Interviewer: What is the target, and where does the binder start?

Designer: The target is DNA (cytosine-5-)-methyltransferase from Dehalococcoides mccartyi, possibly one domain of it.

Target sequence: MNNLVLSIFPGIDLFGSAFEETGYTVVRGPDLLWSGDVRTFHPPADVWGGIIGGPPCKGESNLAALNGTRGATMVDEFWRIVQEAAPTWWVMEAVIRHDAPYVMALSPRWLGEKQSRRRYFHSNLDLERFIDVTLFEDPEWKHAVLAVHGGREGEVRRGMATYSWKERCELQGVPADFLADAPFTRRGKNEVLGNGVPMAMGRAVAKAVRKAAGPQDRR

Starting binder sequence: MDPWARVLYSDVGGARSPEALRRYKAVAKRKVREEPSARRWYRRRKGLDEEEALRYVDGKLGQVFEEVRAHIPDPAPFFRHEVRDPELRRALEE

Predicted starting complex, target first:
Amino acid sequence: MNNLVLSIFPGIDLFGSAFEETGYTVVRGPDLLWSGDVRTFHPPADVWGGIIGGPPCKGESNLAALNGTRGATMVDEFWRIVQEAAPTWWVMEAVIRHDAPYVMALSPRWLGEKQSRRRYFHSNLDLERFIDVTLFEDPEWKHAVLAVHGGREGEVRRGMATYSWKERCELQGVPADFLADAPFTRRGKNEVLGNGVPMAMGRAVAKAVRKAAGPQDRR
Amino acid sequence: MDPWARVLYSDVGGARSPEALRRYKAVAKRKVREEPSARRWYRRRKGLDEEEALRYVDGKLGQVFEEVRAHIPDPAPFFRHEVRDPELRRALEE
């Protein structure tokens, strides 16, 4: 069994942390957050059990506005890396749906959590078959923790809530002080936390991958 | 060591030898001993006291080193660009 997993676009790597908890050996790839450049990153081929990542949807070039032409996106870089590295399996998390063999919508509320945060997990594995759904039906559900929404605490704008730092950490499943010594501004901390895959979702996905990939290659 | 210390685990994949692994482990464990934020992270996130955290870090770094070498014959060029801590970077150098 190849437990080697490459995490690209890791940010503060909540997604990779969930896979590590499930027994994978996670290797962090580049991210501009840490001065790495995924565009020049070429991992070795045929050595990875899996590749995971949540490429940002931002990055359309100014040319897209001019003529509908755009440069490569970070999603395009995810596809390039998967094609070059040829992992056994892969999972791409995104805010919107992309073309892929399997696409699963998931939200923490479907996993017994109070945050409503719909994301799409794209894979060559049929992950949806292995998700244990537990609906959070309490009317006190919470809006998504977002990277760019920096309004006042407790404020709701067009279905988007503004949370205290402690609340953001709780909803994302991390300790309130986990970035206390990190070299980020307050806005930067909100951004990196909001871009992260909530731990409950990452755990559910990692368990689904373990089951879907199974003991497929015991040779 | 910050809450994102997991980044430091994967960076050990750049070690070219068991000696580089040993140096990397020594620096990482010293940071756990000397940095309250690192110990606080392990306590709060993993439920580990200092001695448990040291054993965890030692074991995890060894696990990453072995798994990377089992699959990637020459991993060092792939990893070294991402090491930001100067002491850890020096530990990876020959």
């Amino acid at each position: 069994m190849n437990n080697l997993v490459l995490s690209i676009f890791p940010g503060i790597d909540l997604f990779g942390s969930a896979f590590e908890e499930t027994g994978y050996t996670v290797v962090r790839g580049p991210d501009l957050l840490w001065s790495g450049d995924v565009r020049t990153f070429h991992p070795p081929a045929d050595v990875w059990g899996g590749i995971i990542g949540g490429p940002p949807c931002k990055g359309e070039s100014n040319l897209a506005a001019l003529n509908g032409t755009r440069g490569a996106t970070m999603v395009d870089e995810f596809w390039r890396i998967v094609q070059e590295a040829a992992p056994t399996w892969w999972v791409m998390e995104a805010v919107i749906r992309h073309d892929a063999p399997y696409v699963m919508a998931l939200s923490p509320r479907w996993l017994g959590e109070k945050q409503s945060r719909r994301r799409y997990f794209h894979s060559n594995l049929d992950l949806e078959r292995f998700i244990d759904v537990t609906l959070f039906e309490d009317p006190e559900w919470k809006h998504a923790v977002l990277a760019v929404h920096g309004g006042r605490e407790g404020e709701v704008r067009r279905g988007m809530a503004t949370y205290s730092w402690k609340e953001r950490c709780e909803l994302q499943g991390v300790p309130a002080d986990f970035l206390a010594d990190a070299p980020f501004t307050r806005r930067g901390k909100n951004e990196v936390l909001g871009n992260g895959v909530p731990m409950a979702m990452g755990r559910a996905v990692a368990k689904a991958v373990r089951k879907a990939a199974g003991p497929q290659d015991r040779r | 060591m910050d809450p994102w210390a997991r980044v430091l685990y994967s960076d050990v994949g750049g070690a070219r030898s068991p000696e580089a692994l040993r140096r990397y482990k020594a620096v990482a464990k010293r940071k756990v001993r000397e940095e309250p934020s690192a110990r606080r992270w392990y306590r709060r996130r993993k439920g580990l006291d200092e001695e448990e955290a040291l054993r965890y870090v030692d074991g995890k770094l060894g696990q990453v080193f072995e798994e990377v070498r089992a699959h990637i014959p020459d991993p060092a060029p792939f990893f070294r660009h991402e090491v930001r801590d100067p002491e850890l970077r020096r530990a990876l150098e020959e």

The structures and binding changes discussed here are a computational model's predictions, not experimental observations.

Interviewer: The first variant carries S37T, R40V, R45Y and E67S. Do these mutations compromise binding relative to the parent sequence?

Designer: Yes, the model predicts that they compromise it, so the parent sequence stays. R40 and R45, both on helix 3, lose their salt bridges: R40 with the target's D177 and D181, R45 with its E21. V40 makes only slight contact, while Y45 rests on P175. T37 loses a hydrogen bond to D181, and S67 on helix 4 loses one to the backbone of N3. The likely cost is the combined loss of charge pairing and polar contacts; no single mutation can be blamed.

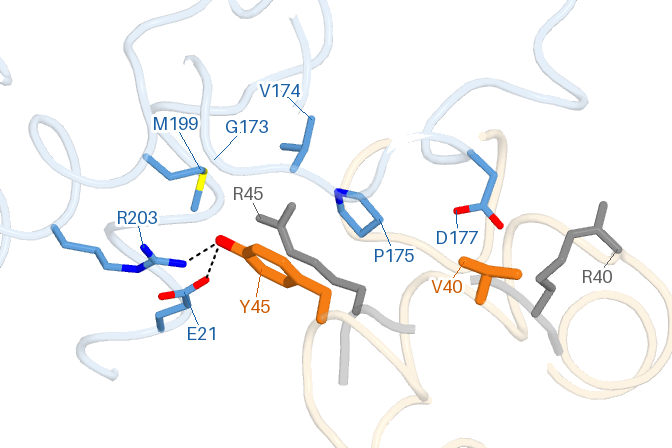
R45Y and R40V, with the old side chains in gray, the new ones in orange and target residues including E21, P175, D177 and M199 in blue. Dashes in these pictures mark polar contacts in a single prediction; the text counts only contacts that most of the models share.

Interviewer: Next come R40S, Y56E, I72T and E82Q. Is this variant expected to increase the affinity of the binder for the target?

Designer: No; a decrease is expected, and nothing carries forward. In the parent sequence, I72 sits in a loop after helix 4, against the target's L4, P44, V47 and W48. R40 pairs with D177 and D181, while Y56 and E82 lie at the margins. The model gives no dependable placement for the variant, so its new contacts can't be read. One plausible factor is that threonine is smaller and more polar than isoleucine, which suits a greasy pocket less well.

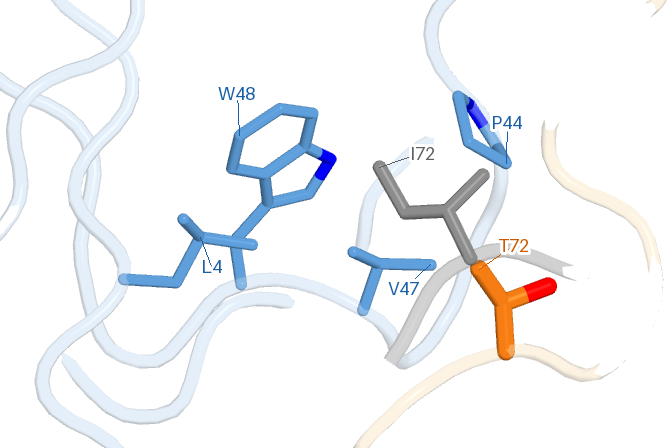
I72T beside the target's L4, P44, V47 and W48.

Interviewer: Now P3R and E67S, on the same parent sequence. Does the pair weaken the interaction between the binder and the target?

Designer: Yes, it is predicted to weaken the interaction by a large margin, so both mutations are dropped. P3, on helix 1, lies against the target's F178 and L179. E67 contacts N3, L4 and T25 and hydrogen-bonds to the backbone of N3. The variant's interface can't be placed reliably. Arginine puts a charge where a compact nonpolar residue met nonpolar neighbors, a plausible cost, but the loss can't be divided between the two positions.

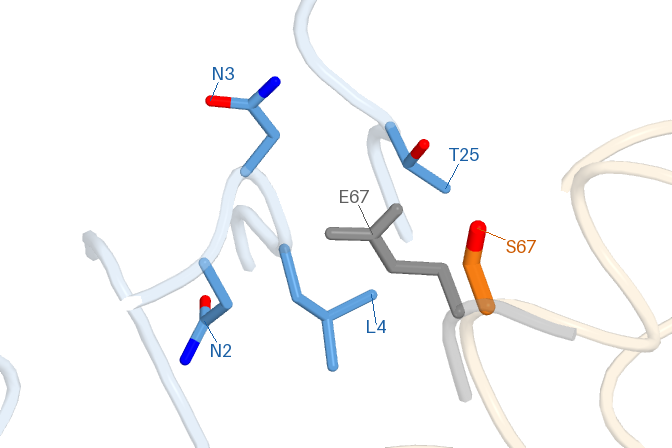
E67S near the target's N2, N3, L4 and T25.

Interviewer: Consider a statement about the next variant: D2E, S10K and W41Y would impair recognition of the target. True?

Designer: True, recognition is predicted to be impaired, and the parent sequence is kept. S10, in a loop, touches the target's V27 and R28 and hydrogen-bonds to the backbone of R28. W41 packs against F178, and D2 only grazes that same residue. No trustworthy pose emerges for the variant. Lysine at 10 would bring a positive charge close to R28, so repulsion may contribute.

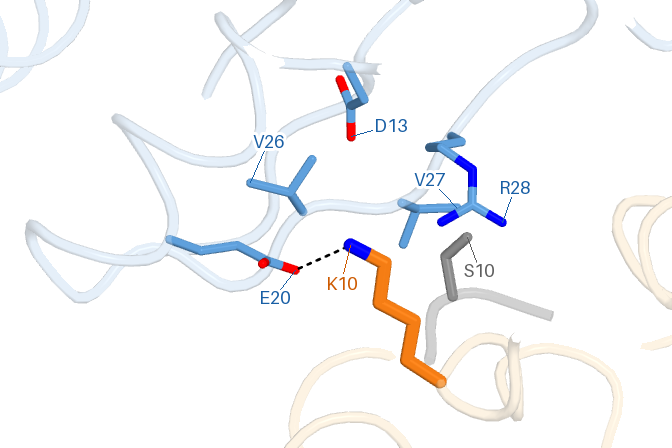
S10K near the target's D13, E20, V27 and R28.

Interviewer: R6D and H71R come next. Do they compromise binding relative to the parent sequence?

Designer: No, the variant is predicted to match it, though without a gain the parent sequence stays. D6 loses the hydrogen bond R6 made to the target's S17. On helix 4, R71 keeps H71's contacts with N2 and L4, reaches V47 and adds a hydrogen bond to N2. The binder also shifts: R43 and R44 gain salt bridges with D177 and D181, while R40 loses its bridge to D177 and W41 leaves F178. These gains and losses may offset each other.

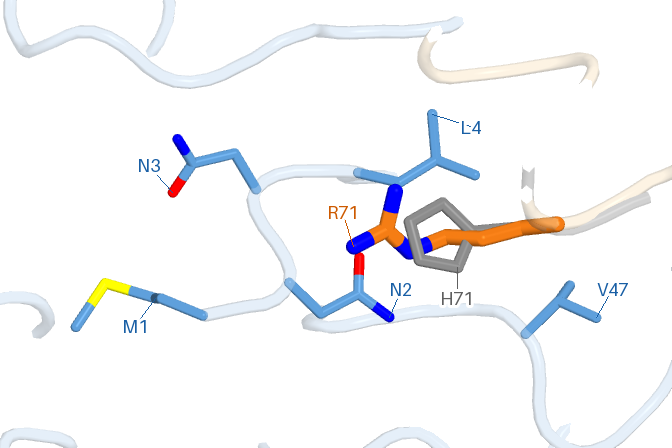
H71R beside the target's M1, N2, L4 and V47.

Interviewer: What about R44Q with R45K? Is an increase in affinity expected?

Designer: No; no change is expected, and neither mutation is adopted. Q44 gives up the salt bridge with the target's D177 and keeps only light contact there. K45 retains the bridge to E21 but no longer packs on M199. Keeping the positive charge at 45 may help explain why binding holds up.

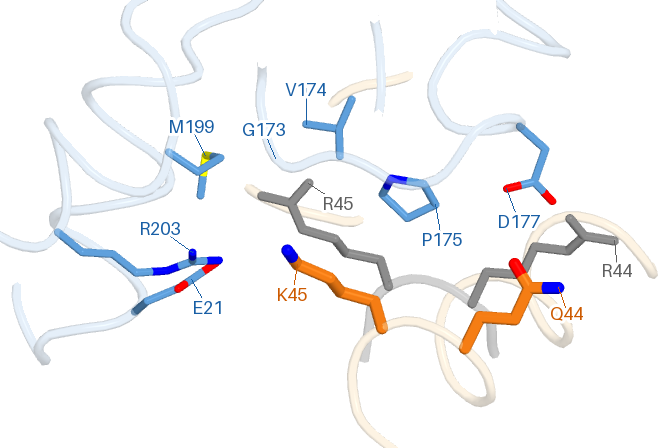
R45K and R44Q near the target's E21, P175, D177, M199 and R203.

Interviewer: Y9F and R40L are next. Does this variant weaken the interaction between the binder and the target?

Designer: No, the interaction is predicted to be essentially unaffected, and the parent sequence remains unchanged. F9 rests more firmly on the target's E20 than Y9 did. L40 loses the salt bridges with D177 and D181 but still packs against D177. The retained contact may soften the loss of charge, suggesting that R40 isn't indispensable in this context.

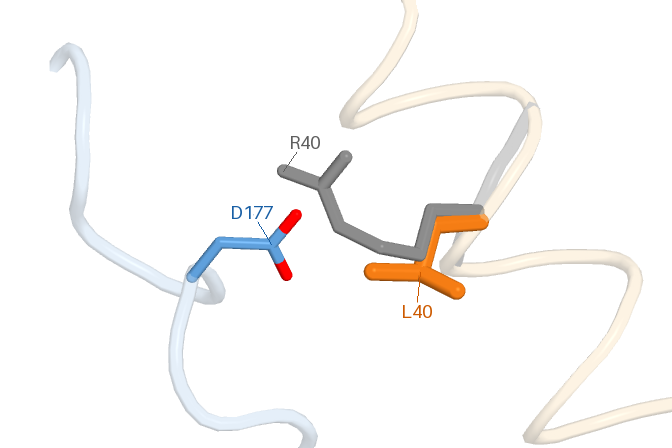
R40L near the target's D177, with the old binder laid onto the new pose.

Interviewer: The statement this time: R6W and D11S would impair recognition of the target. True?

Designer: Not true; recognition is predicted to improve, and both mutations enter the parent sequence. R6 made a hydrogen bond to the target's S17, whereas W6 packs on I12 and W34. Position 11 has no lasting contact before or after. The pose also moves, with R44 now bridging to D181 and R45 packing on F178, while P3 and W41 lose contacts. A broad aromatic side chain suits the surface around W34, a likely contributor, though D11S and the shift can't be separated from it.

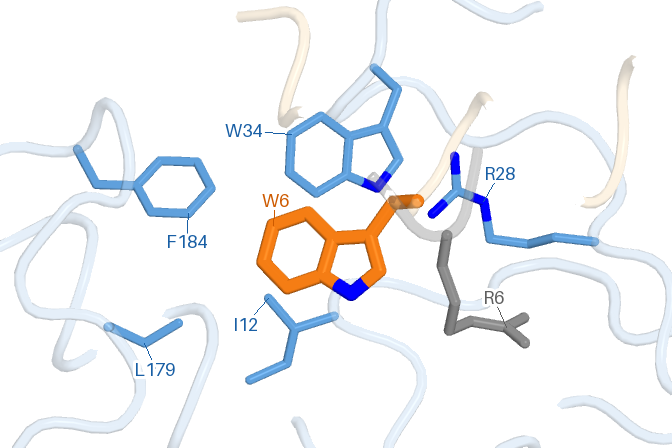
R6W near the target's I12, R28, W34 and L179, with the old binder laid onto the new pose.

Interviewer: On that new parent sequence, E67Y, I72F and F79E are introduced. Do they compromise binding?

Designer: Yes, severely, according to the prediction, so all three are discarded. E67 hydrogen-bonds to the backbone of the target's N3, I72 fills the space by L4, P44, V47 and W48, and F79 on helix 5 covers V27. The model finds no dependable arrangement for the replacements. Placing a negative charge at 79, where a nonpolar ring met valine, is a plausible problem, but the three effects remain entangled.

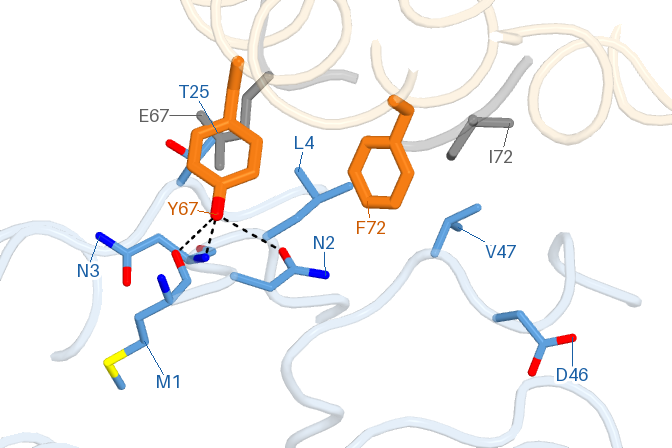
E67Y and I72F near the target's N3, L4, T25 and V47.

Interviewer: Is the next variant, K46R with H71M, expected to increase affinity?

Designer: No; a large decrease is expected, and the parent sequence stands. K46 only skims the target's E20, and arginine keeps its positive charge. H71 hydrogen-bonds to N2 and packs on N2 and L4. Methionine can't replace that hydrogen bond through its side chain in the same way, a possible reason for the loss. With no reliable pose, the size of the drop isn't really explained.

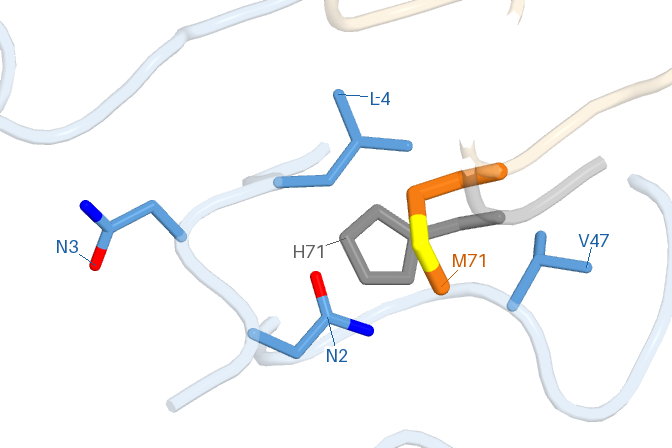
H71M near the target's N2, N3, L4 and V47.

Interviewer: Now W6H, I72R and F79Y. Does this variant weaken the interaction between the binder and the target?

Designer: Yes, it is predicted to weaken it greatly, and none of the mutations is kept. W6 packs on the target's I12 and W34, I72 on L4, P44, V47 and W48, and F79 on V27. The new interface isn't resolved with confidence. All three replacements are more polar than the residues they displace, which plausibly suits these nonpolar surfaces less well.

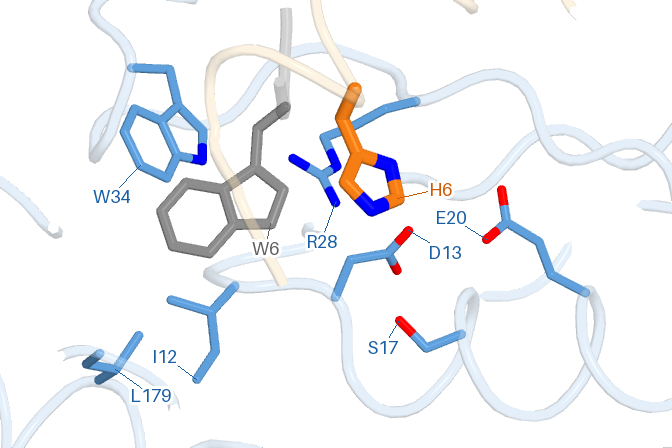
W6H near the target's I12, S17, E20, R28 and W34.

Interviewer: Position 6 changes again: W6N and K60R would impair recognition of the target. True?

Designer: True, recognition is predicted to be impaired, so W6 and K60 remain. N6 still touches the target's W34 but loses I12. R60 preserves the salt bridge with E20, yet also sits near the positively charged R28. The smaller nonpolar contact at 6 may matter, though K60R could share the blame.

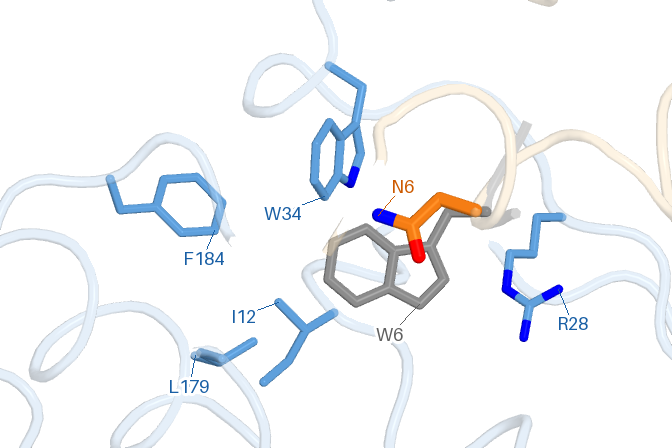
W6N near the target's I12, R28, W34 and L179.

Interviewer: D2S, W41F and K46Y follow. Do they compromise binding relative to the parent sequence?

Designer: No, the model predicts an improvement, and all three are carried forward. Yet the mutated positions show little direct change: 2 and 41 have no lasting contact before or after, and 46 still only brushes the target's E20. Elsewhere, V64 gains contact with T25 and H71 with V47. The contacts don't reveal which mutation helps, or why.

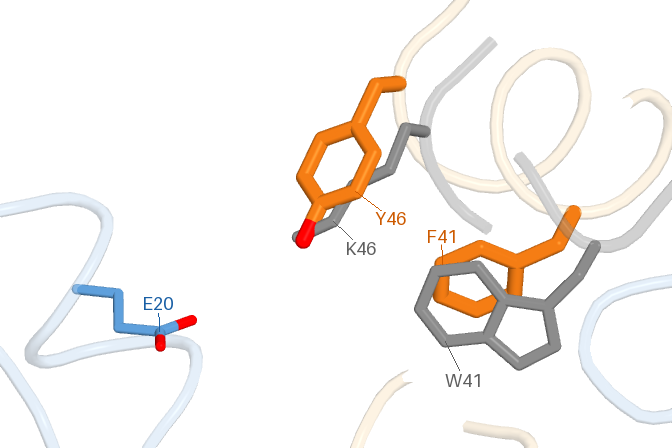
K46Y and W41F, with the target's E20 drawn.

Interviewer: With those in place, P3F and Q63N are tried. Is an increase in affinity expected?

Designer: No; a large decrease is expected, and the parent sequence is retained. F3 gains only a slight touch on the target's W34. N63 loses the hydrogen bond that Q63 made to T25. Asparagine carries the same kind of polar group on a shorter side chain, so reduced reach may contribute, but P3F could matter too.

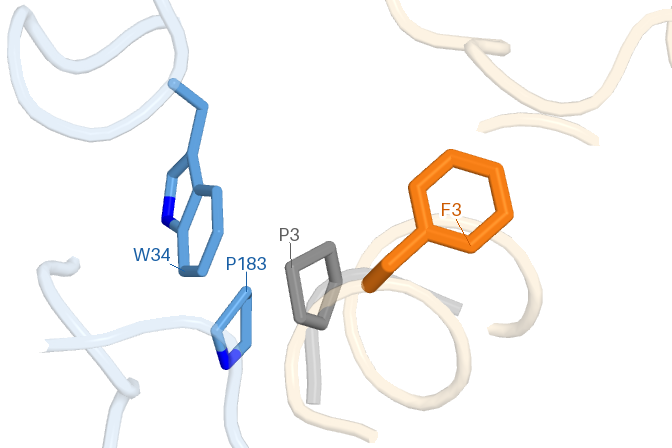
P3F near the target's W34 and P183.

Interviewer: The next variant combines G13A, E66R, H71R and E82Q. Does it weaken the interaction between the binder and the target?

Designer: No, the interaction is predicted to tighten, and all four mutations are adopted. R71 keeps the hydrogen bond to the target's N2 and adds one to the backbone of M1, though it loses V47. A13 now packs on V27 and Q82 on G29, while R66 makes no lasting contact. S2, W4 and L8 also gain contacts, but W6 leaves R28 and W34, and S10 loses its hydrogen bond. Arginine's longer polar reach at 71 may help, without accounting for the whole gain.

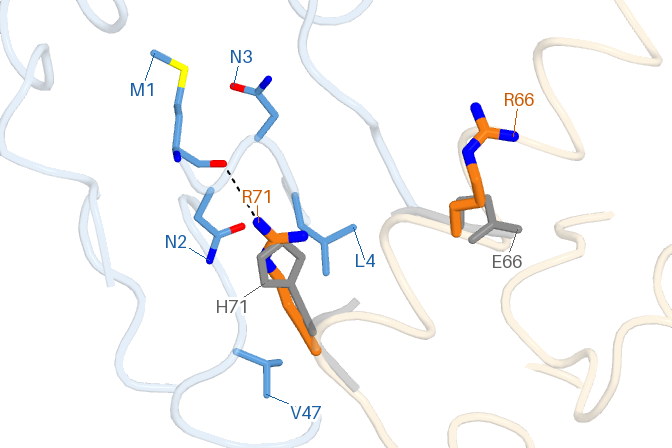
H71R and E66R near the target's M1, N2, N3, L4 and V47.

Interviewer: Which design is best overall?

Designer: That last variant, predicted to bind far more strongly than the starting design. It combines D2S, R6W, D11S, G13A, W41F, K46Y, E66R, H71R and E82Q.

Final binder sequence: MSPWAWVLYSSVAGARSPEALRRYKAVAKRKVREEPSARRFYRRRYGLDEEEALRYVDGKLGQVFREVRARIPDPAPFFRHQVRDPELRRALEE

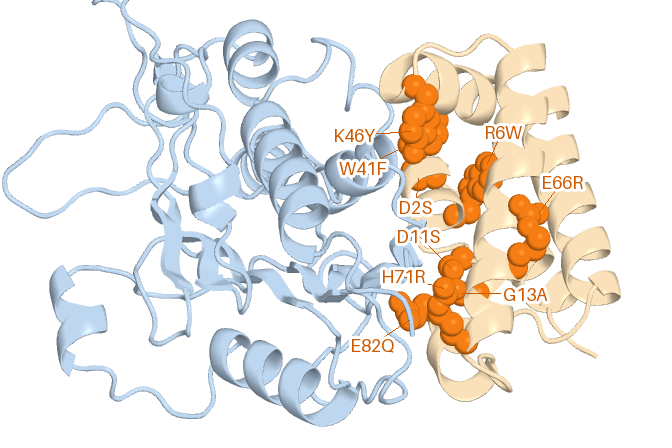
The whole final complex, with the target in pale blue, the binder in pale orange and the side chains that differ from the start as orange spheres.

Interviewer: What does this target want from a binder?

Designer: The predictions favor three kinds of contact. First, nonpolar side chains should cover the target's nonpolar patches. In the final model, W4 and L8 meet I12 and W34, I72 meets P44, V47 and W48, and F78 and F79 cover neighboring residues. Every variant that changes I72 or F79 is predicted to lose, though always alongside other mutations. W6 accompanies a gain, and replacing it with histidine or asparagine accompanies losses, yet it has no listed contact in the final model, so its role there is uncertain.

Second, positive side chains on helix 3 suit the acidic D177 and D181: R40, R43 and R44 all pair with them. That network tolerates some change, since R44Q with R45K, and R40L with Y9F, are each predicted to be neutral. K60 likewise pairs with E20.

Third, helix 4 needs polar reach toward the target's first residues and T25. R71 serves M1 and N2, and Q63 serves T25. E67 is worth keeping, as every variant that alters it is predicted to lose, again in company.

What to avoid is polar or charged replacements in the nonpolar patches, extra positive charge near R28, and changes at P3: both tried there accompany large predicted losses. Because mutations always come in groups, these are leanings, not isolated effects.